# Shaping a nanobody against an Hpt domain

The target is an Hpt domain-containing protein from Acetobacteraceae.

Target sequence: MSAIDPEIAGQLATDLPRDVFRTIVQTFEVDLARLVSEMIAAVKANDLEEYRRGAHGLAGAAGAIGARDLERAARRAMDPKDQTPPVTMIRDIGSLAQAALTELSALAREG

Starting nanobody, numbered sequentially along its chain: EVQLVESGGGLVQPGGSLRLSCAASGRTAFRFAMGWYRQAPGKGRELVAGIDSSGSSIGYADSVKGRFTISRDNAKNTLYLQMNSLRPEDTAVYYCAFNPGGFSSFRIENYYYWGQGTLVTVSS

A model of the two together, with the target as the first chain:
């Protein structure tokens, strides 16, 4: 149910100085915005290869910070056998991304 | 707390090879991009090689391209630096670190958390 895997979030918060954890959250926000924007542009250009490349980058970023649902959605988007329309995938990814950022921001303030 | 321990340094003749390892106490650092740095006596720190979390994007300093190879084993939380064709100017203490923002710019200030280092001496 949580957007962020609590075991991974706990490990990051325990293992890293507070300022480093906050840097990770800020970096994820910037990378996520960039990658989603690149995927949208790729869909508009009908460039499926670039769309899947963006999804691959997103899966890596999401996996690093424990955003499990977002990572799974990104991995579906990078799979050429998945038949979900890219417009639908991007909408779902955007929702999952917002949920992940909200939880990460809260953890960074508490931590 | 993240702990990074470098090993594999030593005394080697010019033209020789060494393989450095960096072991982490857990997965936390290895969720991110990793890099090798070196600091020669009386000199500043220099980023030698960087590798992203998946191992698919790799960068090298011009001074080591073609001679050094960075790799990572995420299952073992271990980073490697294969150093071939070593030269006296490669003499330095070598450190590993992680970059929470990736290594999109090949700059040392983007890397956080350093190990104790391992000394490499290249001398005849």
């Amino acid at each position: 149910m949580s957007a962020i895997d609590p075991e991974i979030a706990g490990q990051l918060a325990t293992d890293l100085p507070r300022d480093v954890f906050r840097t990770i959250v800020q970096t994820f926000e910037v990378d996520l915005a960039r990658l989603v924007s690149e995927m949208i542009a790729a869909v508009k250009a009908n460039d499926l290869e670039e769309y899947r490349r963006g999804a691959h980058g997103l899966a890596g970023a999401a996996g690093a910070i424990g955003a499990r649902d977002l990572e799974r959605a990104a991995r579906r988007a990078m799979d050429p056998k998945d038949q979900t329309p890219p417009v639908t995938m991007i909408r779902d990814i955007g929702s999952l991304a917002q949920a992940a950022l909200t939880e990460l921001s809260a953890l960074a303030r508490e931590g | 707390e993240v702990q990074l321990v470098e090993s594999g340094g030593g005394l080697v003749q010019p033209g020789g090879s060494l393989r450095l390892s960096c072991a982490a106490s857990g997965r936390t650092a290895f969720r991110f991009a990793m890099g090798w740095y070196r600091q020669a006596p009386g000199k500043g720190r220099e980023l030698v090689a960087g590798i992203d979390s998946s191992g698919s994007s790799i960068g090298y300093a011009d001074s080591v391209k073609g001679r050094f190879t960075i790799s990572r084993d995420n299952a073992k939380n271990t980073l490697y630096l294969q150093m071939n064709s070593l030269r006296p100017e490669d003499t330095a203490v070598y450190y590993c670190a992680f970059n929470p923002g990736g290594f999109s710019s090949f700059r040392i200030e983007n890397y956080y958390y350093w190990g104790q280092g391992t000394l490499v001496t290249v001398s005849s």

Every structure and effect described here is a computed prediction, with no measurement of binding behind it.

## CDR1 and CDR3 against the target's helices

The first design combines Arg31Tyr/Phe98His/Gly101Asn/Tyr112Ser, and the predicted effect is strongly negative. In the starting nanobody, Arg31 lies against target Ile8 and Ala64 and hydrogen-bonds to the backbone of target Gly63, while Phe98 and Tyr112 cover target Leu16 and Val20. The model cannot place the mutant reliably, and no single mutation can be blamed. The starting sequence remains the parent, the design on which new mutations are made.

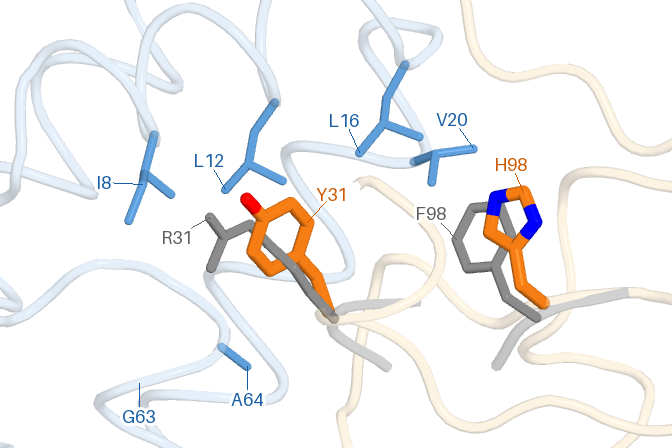
Arg31Tyr/Phe98His overlaid on the parent's pose near target Ile8, Leu16, Val20 and Ala64, with old side chains gray, new ones orange and target residues blue. The close-ups each come from a single predicted structure, whose polar contacts are dashed; the text goes by what most predictions agree on, which may be fewer bonds.

Ala29Ile/Phe98Trp/Pro100Ala/Gly102Ala brings a predicted gain and becomes the parent. The larger ring at binder position 98 trades target Leu16 for Val20 and Ile24, Ala100 adds target Thr27, and Ala102 hydrogen-bonds through its backbone to target Asp31. This broader CDR3 contact may outweigh the loss of hydrogen bonds to the target backbone at Asp15 and Gly63.

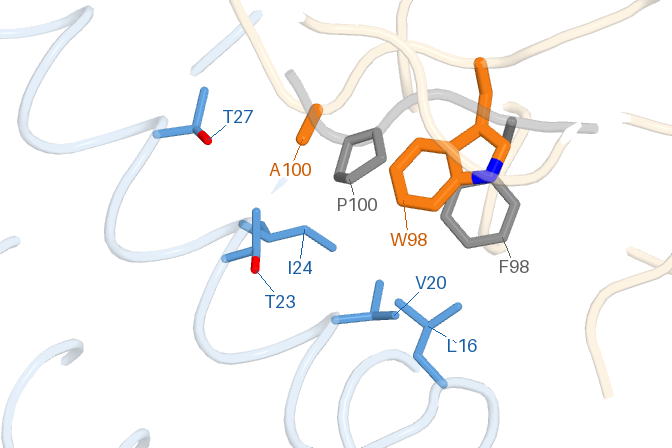
Phe98Trp/Pro100Ala beside target Leu16, Val20, Ile24 and Thr27.

With Thr28Ile, the modelled interaction gets weaker. Isoleucine keeps target Leu12 and Leu16 and reaches Gln11, but has no hydroxyl to bond with target Asp15. That bond may matter in this particular parent, since new hydrogen bonds from binder Arg31 do not make up the difference.

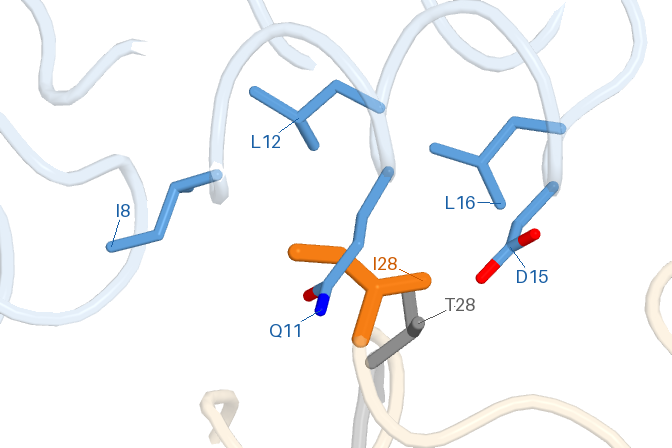
Thr28Ile among target Gln11, Leu12, Asp15 and Leu16.

Arg31Lys/Phe32Tyr/Asp52Arg/Ser105Arg is far inferior by the score and has no dependable pose. The parent's Phe32 sits against target Leu12, Ile24 and Ala64, a nonpolar patch where an added hydroxyl may be unwelcome. Its Asp52 also hydrogen-bonds to target His56, so the charge reversal is another suspect.

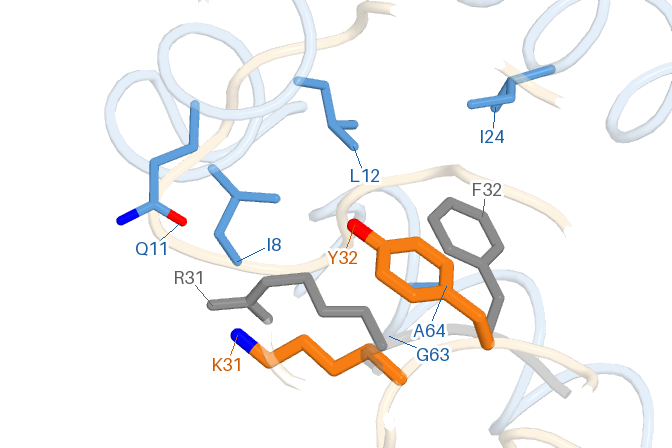
Arg31Lys/Phe32Tyr overlaid on the parent's pose, with target Ile8, Leu12, Ile24 and Ala64.

Tyr113Arg gives a predicted loss. The tyrosine rests on target Pro17 and Val20, whereas arginine finds no lasting partner. An aromatic ring probably suits these nonpolar residues better than a flexible, charged chain.

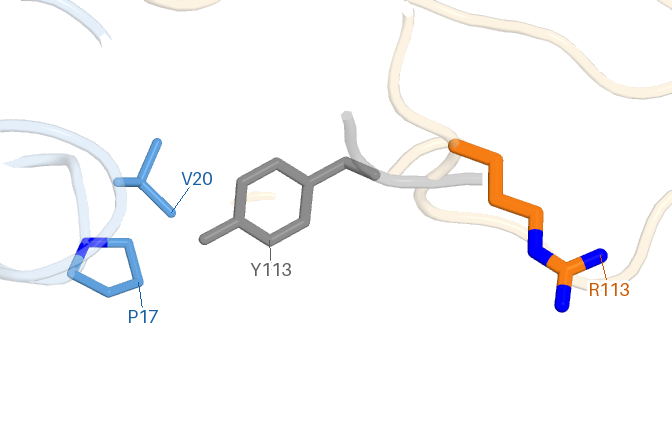
Tyr113Arg near target Pro17 and Val20.

Arg31Leu alone makes the modelled interaction much weaker, leaving the binding pose uncertain. In this parent the arginine touches target Ile8 and Ala64, yet a hydrophobic replacement is not enough. Its length probably matters, as may the polar tip that bonds to the target backbone in related designs.

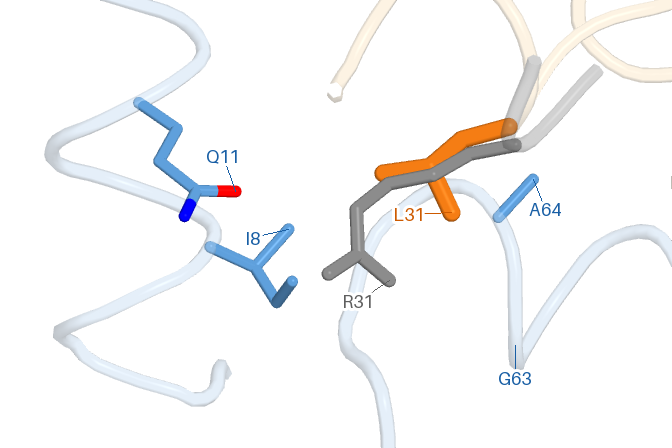
Arg31Leu with target Ile8, Gln11, Gly63 and Ala64.

## CDR2, the middle of CDR3 and neighbouring CDR1

For Ser56Phe/Ala102Met/Ser104Ala, the predicted loss is large. Binder Phe56 still touches target His56 but cannot hydrogen-bond to it, and Ala104 gives up a bond to target Arg34. Met102 leaves target Asp31 for target Phe28 and Ala61. The added bulk may disturb how the loops sit, though the three effects cannot be separated.

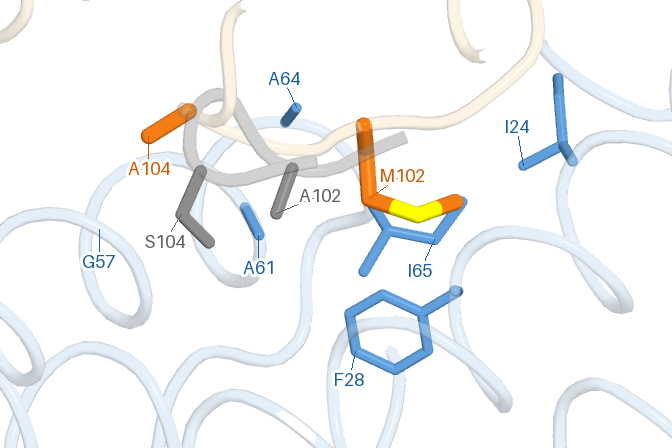
Ala102Met/Ser104Ala with the parent overlaid on the new pose, near target Phe28, Gly57 and Ala61.

Ser104Phe is superior by the score and is carried forward. The serine's hydrogen bond to target Arg34 disappears and the phenylalanine makes no consistent contact, so local contacts do not explain the gain. The benefit may be indirect: binder Ala102 now meets target Ala61, and Arg31 exchanges its packing against target Ala64 for hydrogen bonds to the backbone of Gly63 and Ala64.

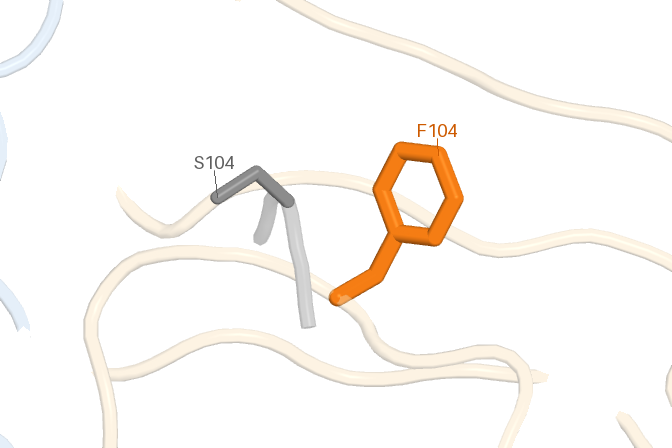
Ser104Phe with the parent overlaid on the new pose and no target residue near enough to draw.

The predicted effect of Thr28Ile/Arg31Tyr/Ser53Asp/Gly101Tyr is strongly negative, and no convincing complex emerges. The mutations remove the parent's hydrogen-bonding side chains at 28 and 31, and add charge or bulk where it only grazes target Gly60, Ala64 and Thr27. Given the Arg31Leu result, losing the arginine could be enough.

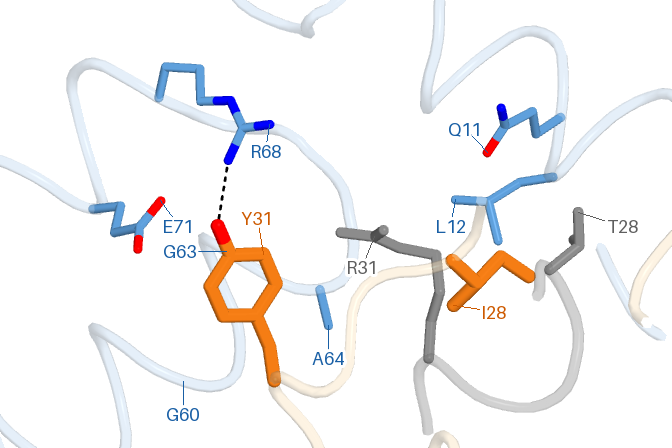
Thr28Ile/Arg31Tyr near target Gln11, Leu12, Gly63 and Ala64.

Ile29Leu/Ser56Gly/Ala100Pro/Ala102Gly is inferior by the score. Proline keeps the alanine's contacts with target Thr23 and Ile24, but binder Gly102 only brushes target Ala61. Its neighbour Phe103 loses target Leu35 and Ala61, and binder Tyr113 loses target Val20. One reading is that alanine at 102 steadies a loop that glycine leaves too flexible.

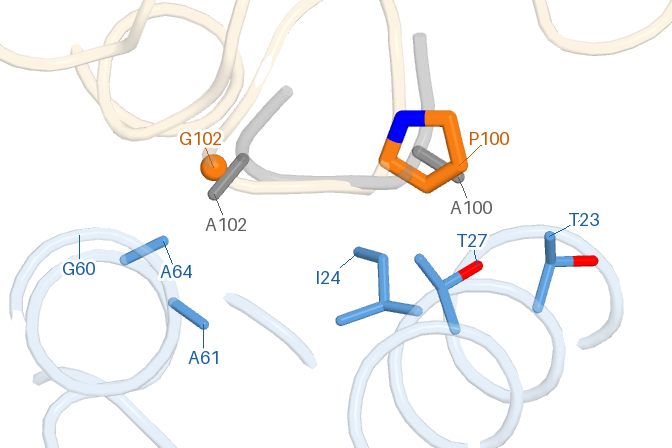
Ala100Pro/Ala102Gly beside target Thr23, Ile24, Gly60 and Ala61.

## The surface around target Leu12, Val20 and Ala64

Thr28Ile, now made on the parent carrying Phe104, leaves the modelled interaction essentially unchanged and is not kept. The bond to target Asp15 goes again, contacts with target Gln11, Leu12 and Leu16 persist, and binder Arg31 regains its packing against target Ala64. The same mutation carried a cost earlier, so its effect appears to depend on the surrounding sequence.

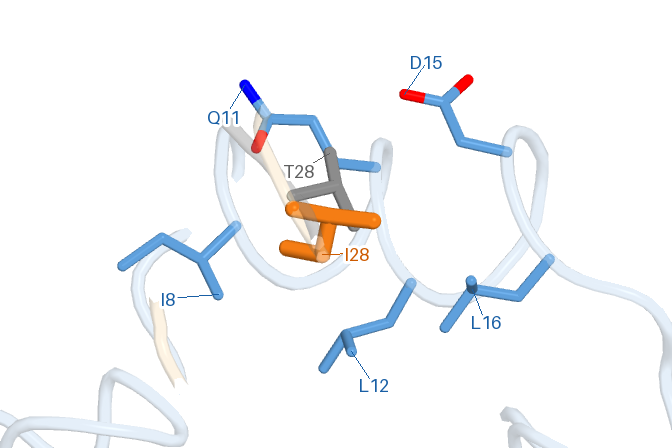
Thr28Ile facing target Gln11, Leu12, Asp15 and Leu16.

Thr28Leu/Arg31Tyr/Tyr112Arg/Tyr113Leu produces a large predicted loss, with no trustworthy pose to inspect. The parent's two tyrosines lie against target Thr23 and Val20. Replacing them along with Arg31 probably undermines both CDR3 and CDR1.

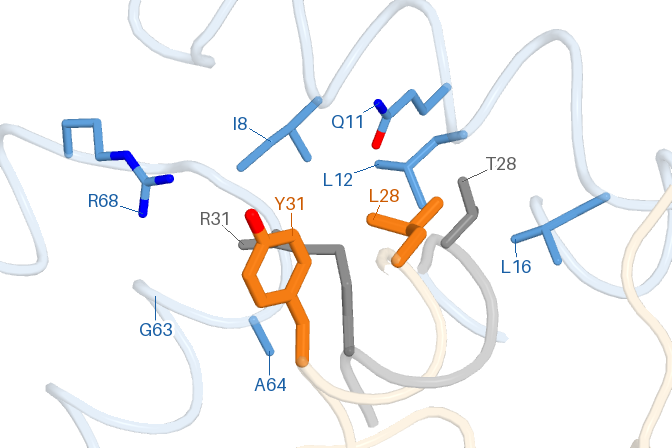
Thr28Leu/Arg31Tyr with target Ile8, Leu12, Leu16 and Ala64.

With Arg31Leu/Phe32Trp/Ala100Leu, the modelled interaction becomes far weaker and the nanobody's placement is unresolved. Arg31Leu already does this alone. Larger side chains at binder positions 32 and 100 might also crowd target Ile24, which both touch in the parent, but this design cannot show that.

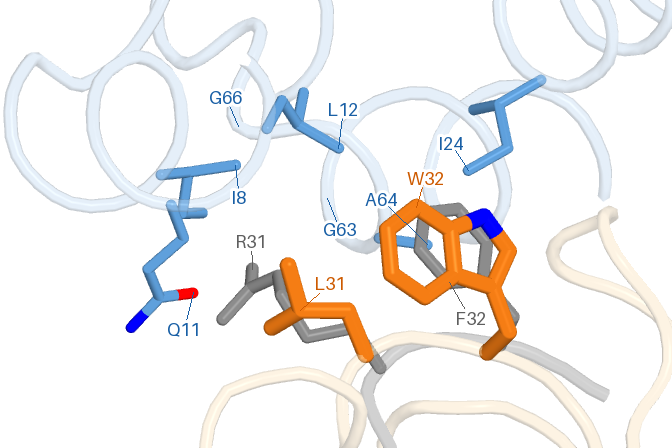
Arg31Leu/Phe32Trp beside target Ile8, Leu12, Ile24 and Ala64.

Phe32Gln by itself is far inferior by the score. Glutamine only skims target Leu12, Ile24 and Ala64, where the ring sat snugly, and binder Arg31 loses its bond to the backbone of target Ala64. This patch seems to need a hydrophobic partner, which may also help position the adjacent arginine.

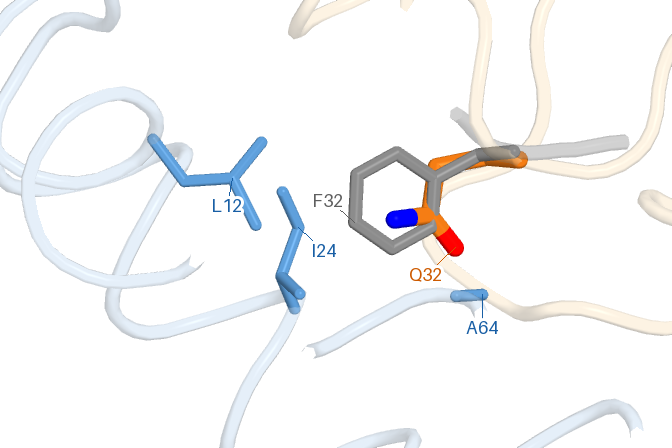
Phe32Gln among target Leu12, Ile24 and Ala64.

Ser53Leu/Ser56Gly/Ala102Gly/Tyr112Glu has a strongly negative predicted effect. The model finds no reliable pose even with binder Arg31 and Phe32 intact, so that pair is not sufficient. Possible causes include removing the methyl group against target Ala61, replacing the ring against target Thr23, and adding bulk near target Gly60.

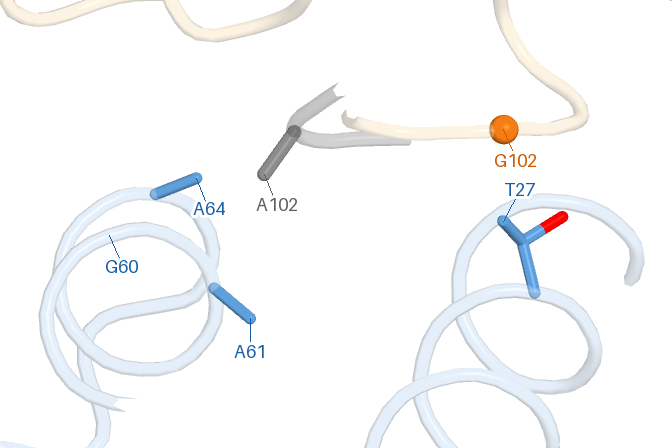
Ala102Gly overlaid on the parent's pose, near target Thr27, Gly60, Ala61 and Ala64.

Thr28Ile/Trp98Phe/Asn110Asp makes the modelled interaction stronger, and the design becomes the parent. Binder Ile28 lies along target Gln11, Leu12 and Leu16, while Phe98 keeps target Val20 and releases Ile24. Binder Tyr112 and Trp114 now meet Val20 too, in place of Tyr113. Neither residue at binder position 110 holds a target contact. The regrouping of rings may explain the gain, but no mutation can be credited alone.

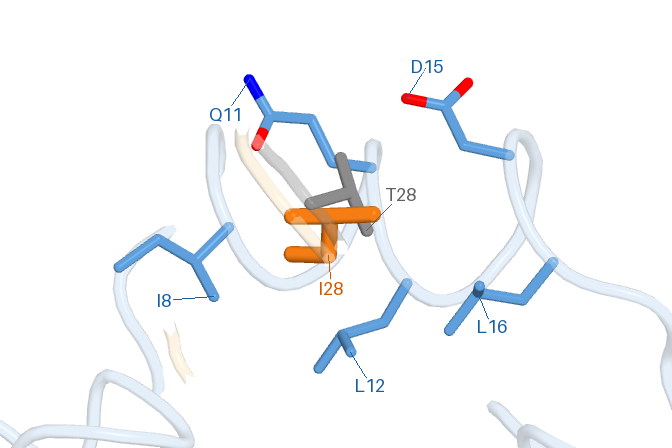
Thr28Ile alongside target Gln11, Leu12, Asp15 and Leu16.

Arg31Glu/Phe32Leu/Ser53Asp/Phe103Ile yields a large predicted loss, and the model settles on no clear complex. The design reverses the charge at binder position 31 and removes two rings, including the Phe103 that spans target Asp31, Leu35, Gly57 and Ala61. Several anchors are probably lost together.

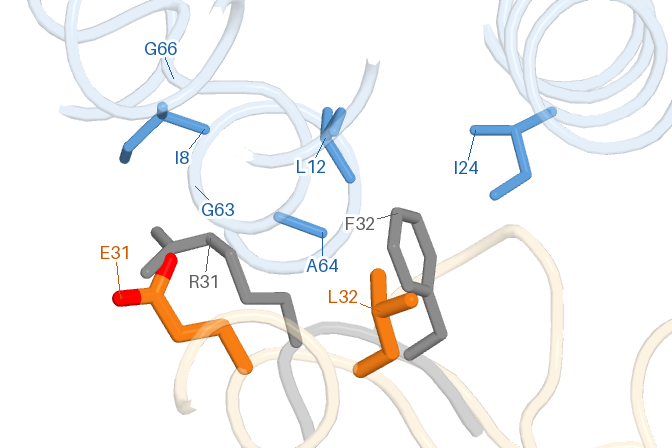
Arg31Glu/Phe32Leu near target Ile8, Leu12, Ile24 and Ala64.

## The whole interface

The best design overall carries Thr28Ile/Ala29Ile/Pro100Ala/Gly102Ala/Ser104Phe/Asn110Asp, with position 98 back at its original phenylalanine. It is far superior to the start by the score, and its interface is predicted with confidence.

Final sequence: EVQLVESGGGLVQPGGSLRLSCAASGRIIFRFAMGWYRQAPGKGRELVAGIDSSGSSIGYADSVKGRFTISRDNAKNTLYLQMNSLRPEDTAVYYCAFNAGAFFSFRIEDYYYWGQGTLVTVSS

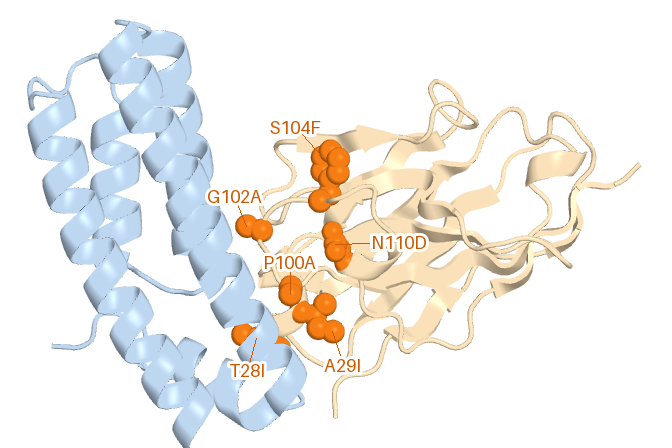
The final complex, with the target pale blue, the binder pale orange and side chains that differ from the start as orange spheres.

In CDR1, the predictions favor arginine at 31, reaching the target backbone at Gly63 and Ala64, and phenylalanine at 32, covering target Leu12, Ile24 and Ala64. Single mutations support both choices. Binder position 28 accepts threonine or, in some backgrounds, isoleucine against target Leu12 and Leu16.

In CDR3, they favor small alanines at 100 and 102, facing target Ile24 and Ala61, although that evidence comes from combined mutations. Aromatic residues supply the rest: Phe103 against target Leu35 and Ala61, and Phe98, Tyr112 and framework Trp114 around target Val20, with Tyr112 also hydrogen-bonding to target Thr23. Phenylalanine at binder position 104 helps without a steady contact of its own.

The changes to avoid, by these predictions, are replacing binder Arg31, making position 32 polar, and trading the tyrosines near target Val20 for charged residues. Designs that change Ala102 to glycine or methionine, or put leucine or aspartate at 53, also fare poorly, though always in company with other mutations.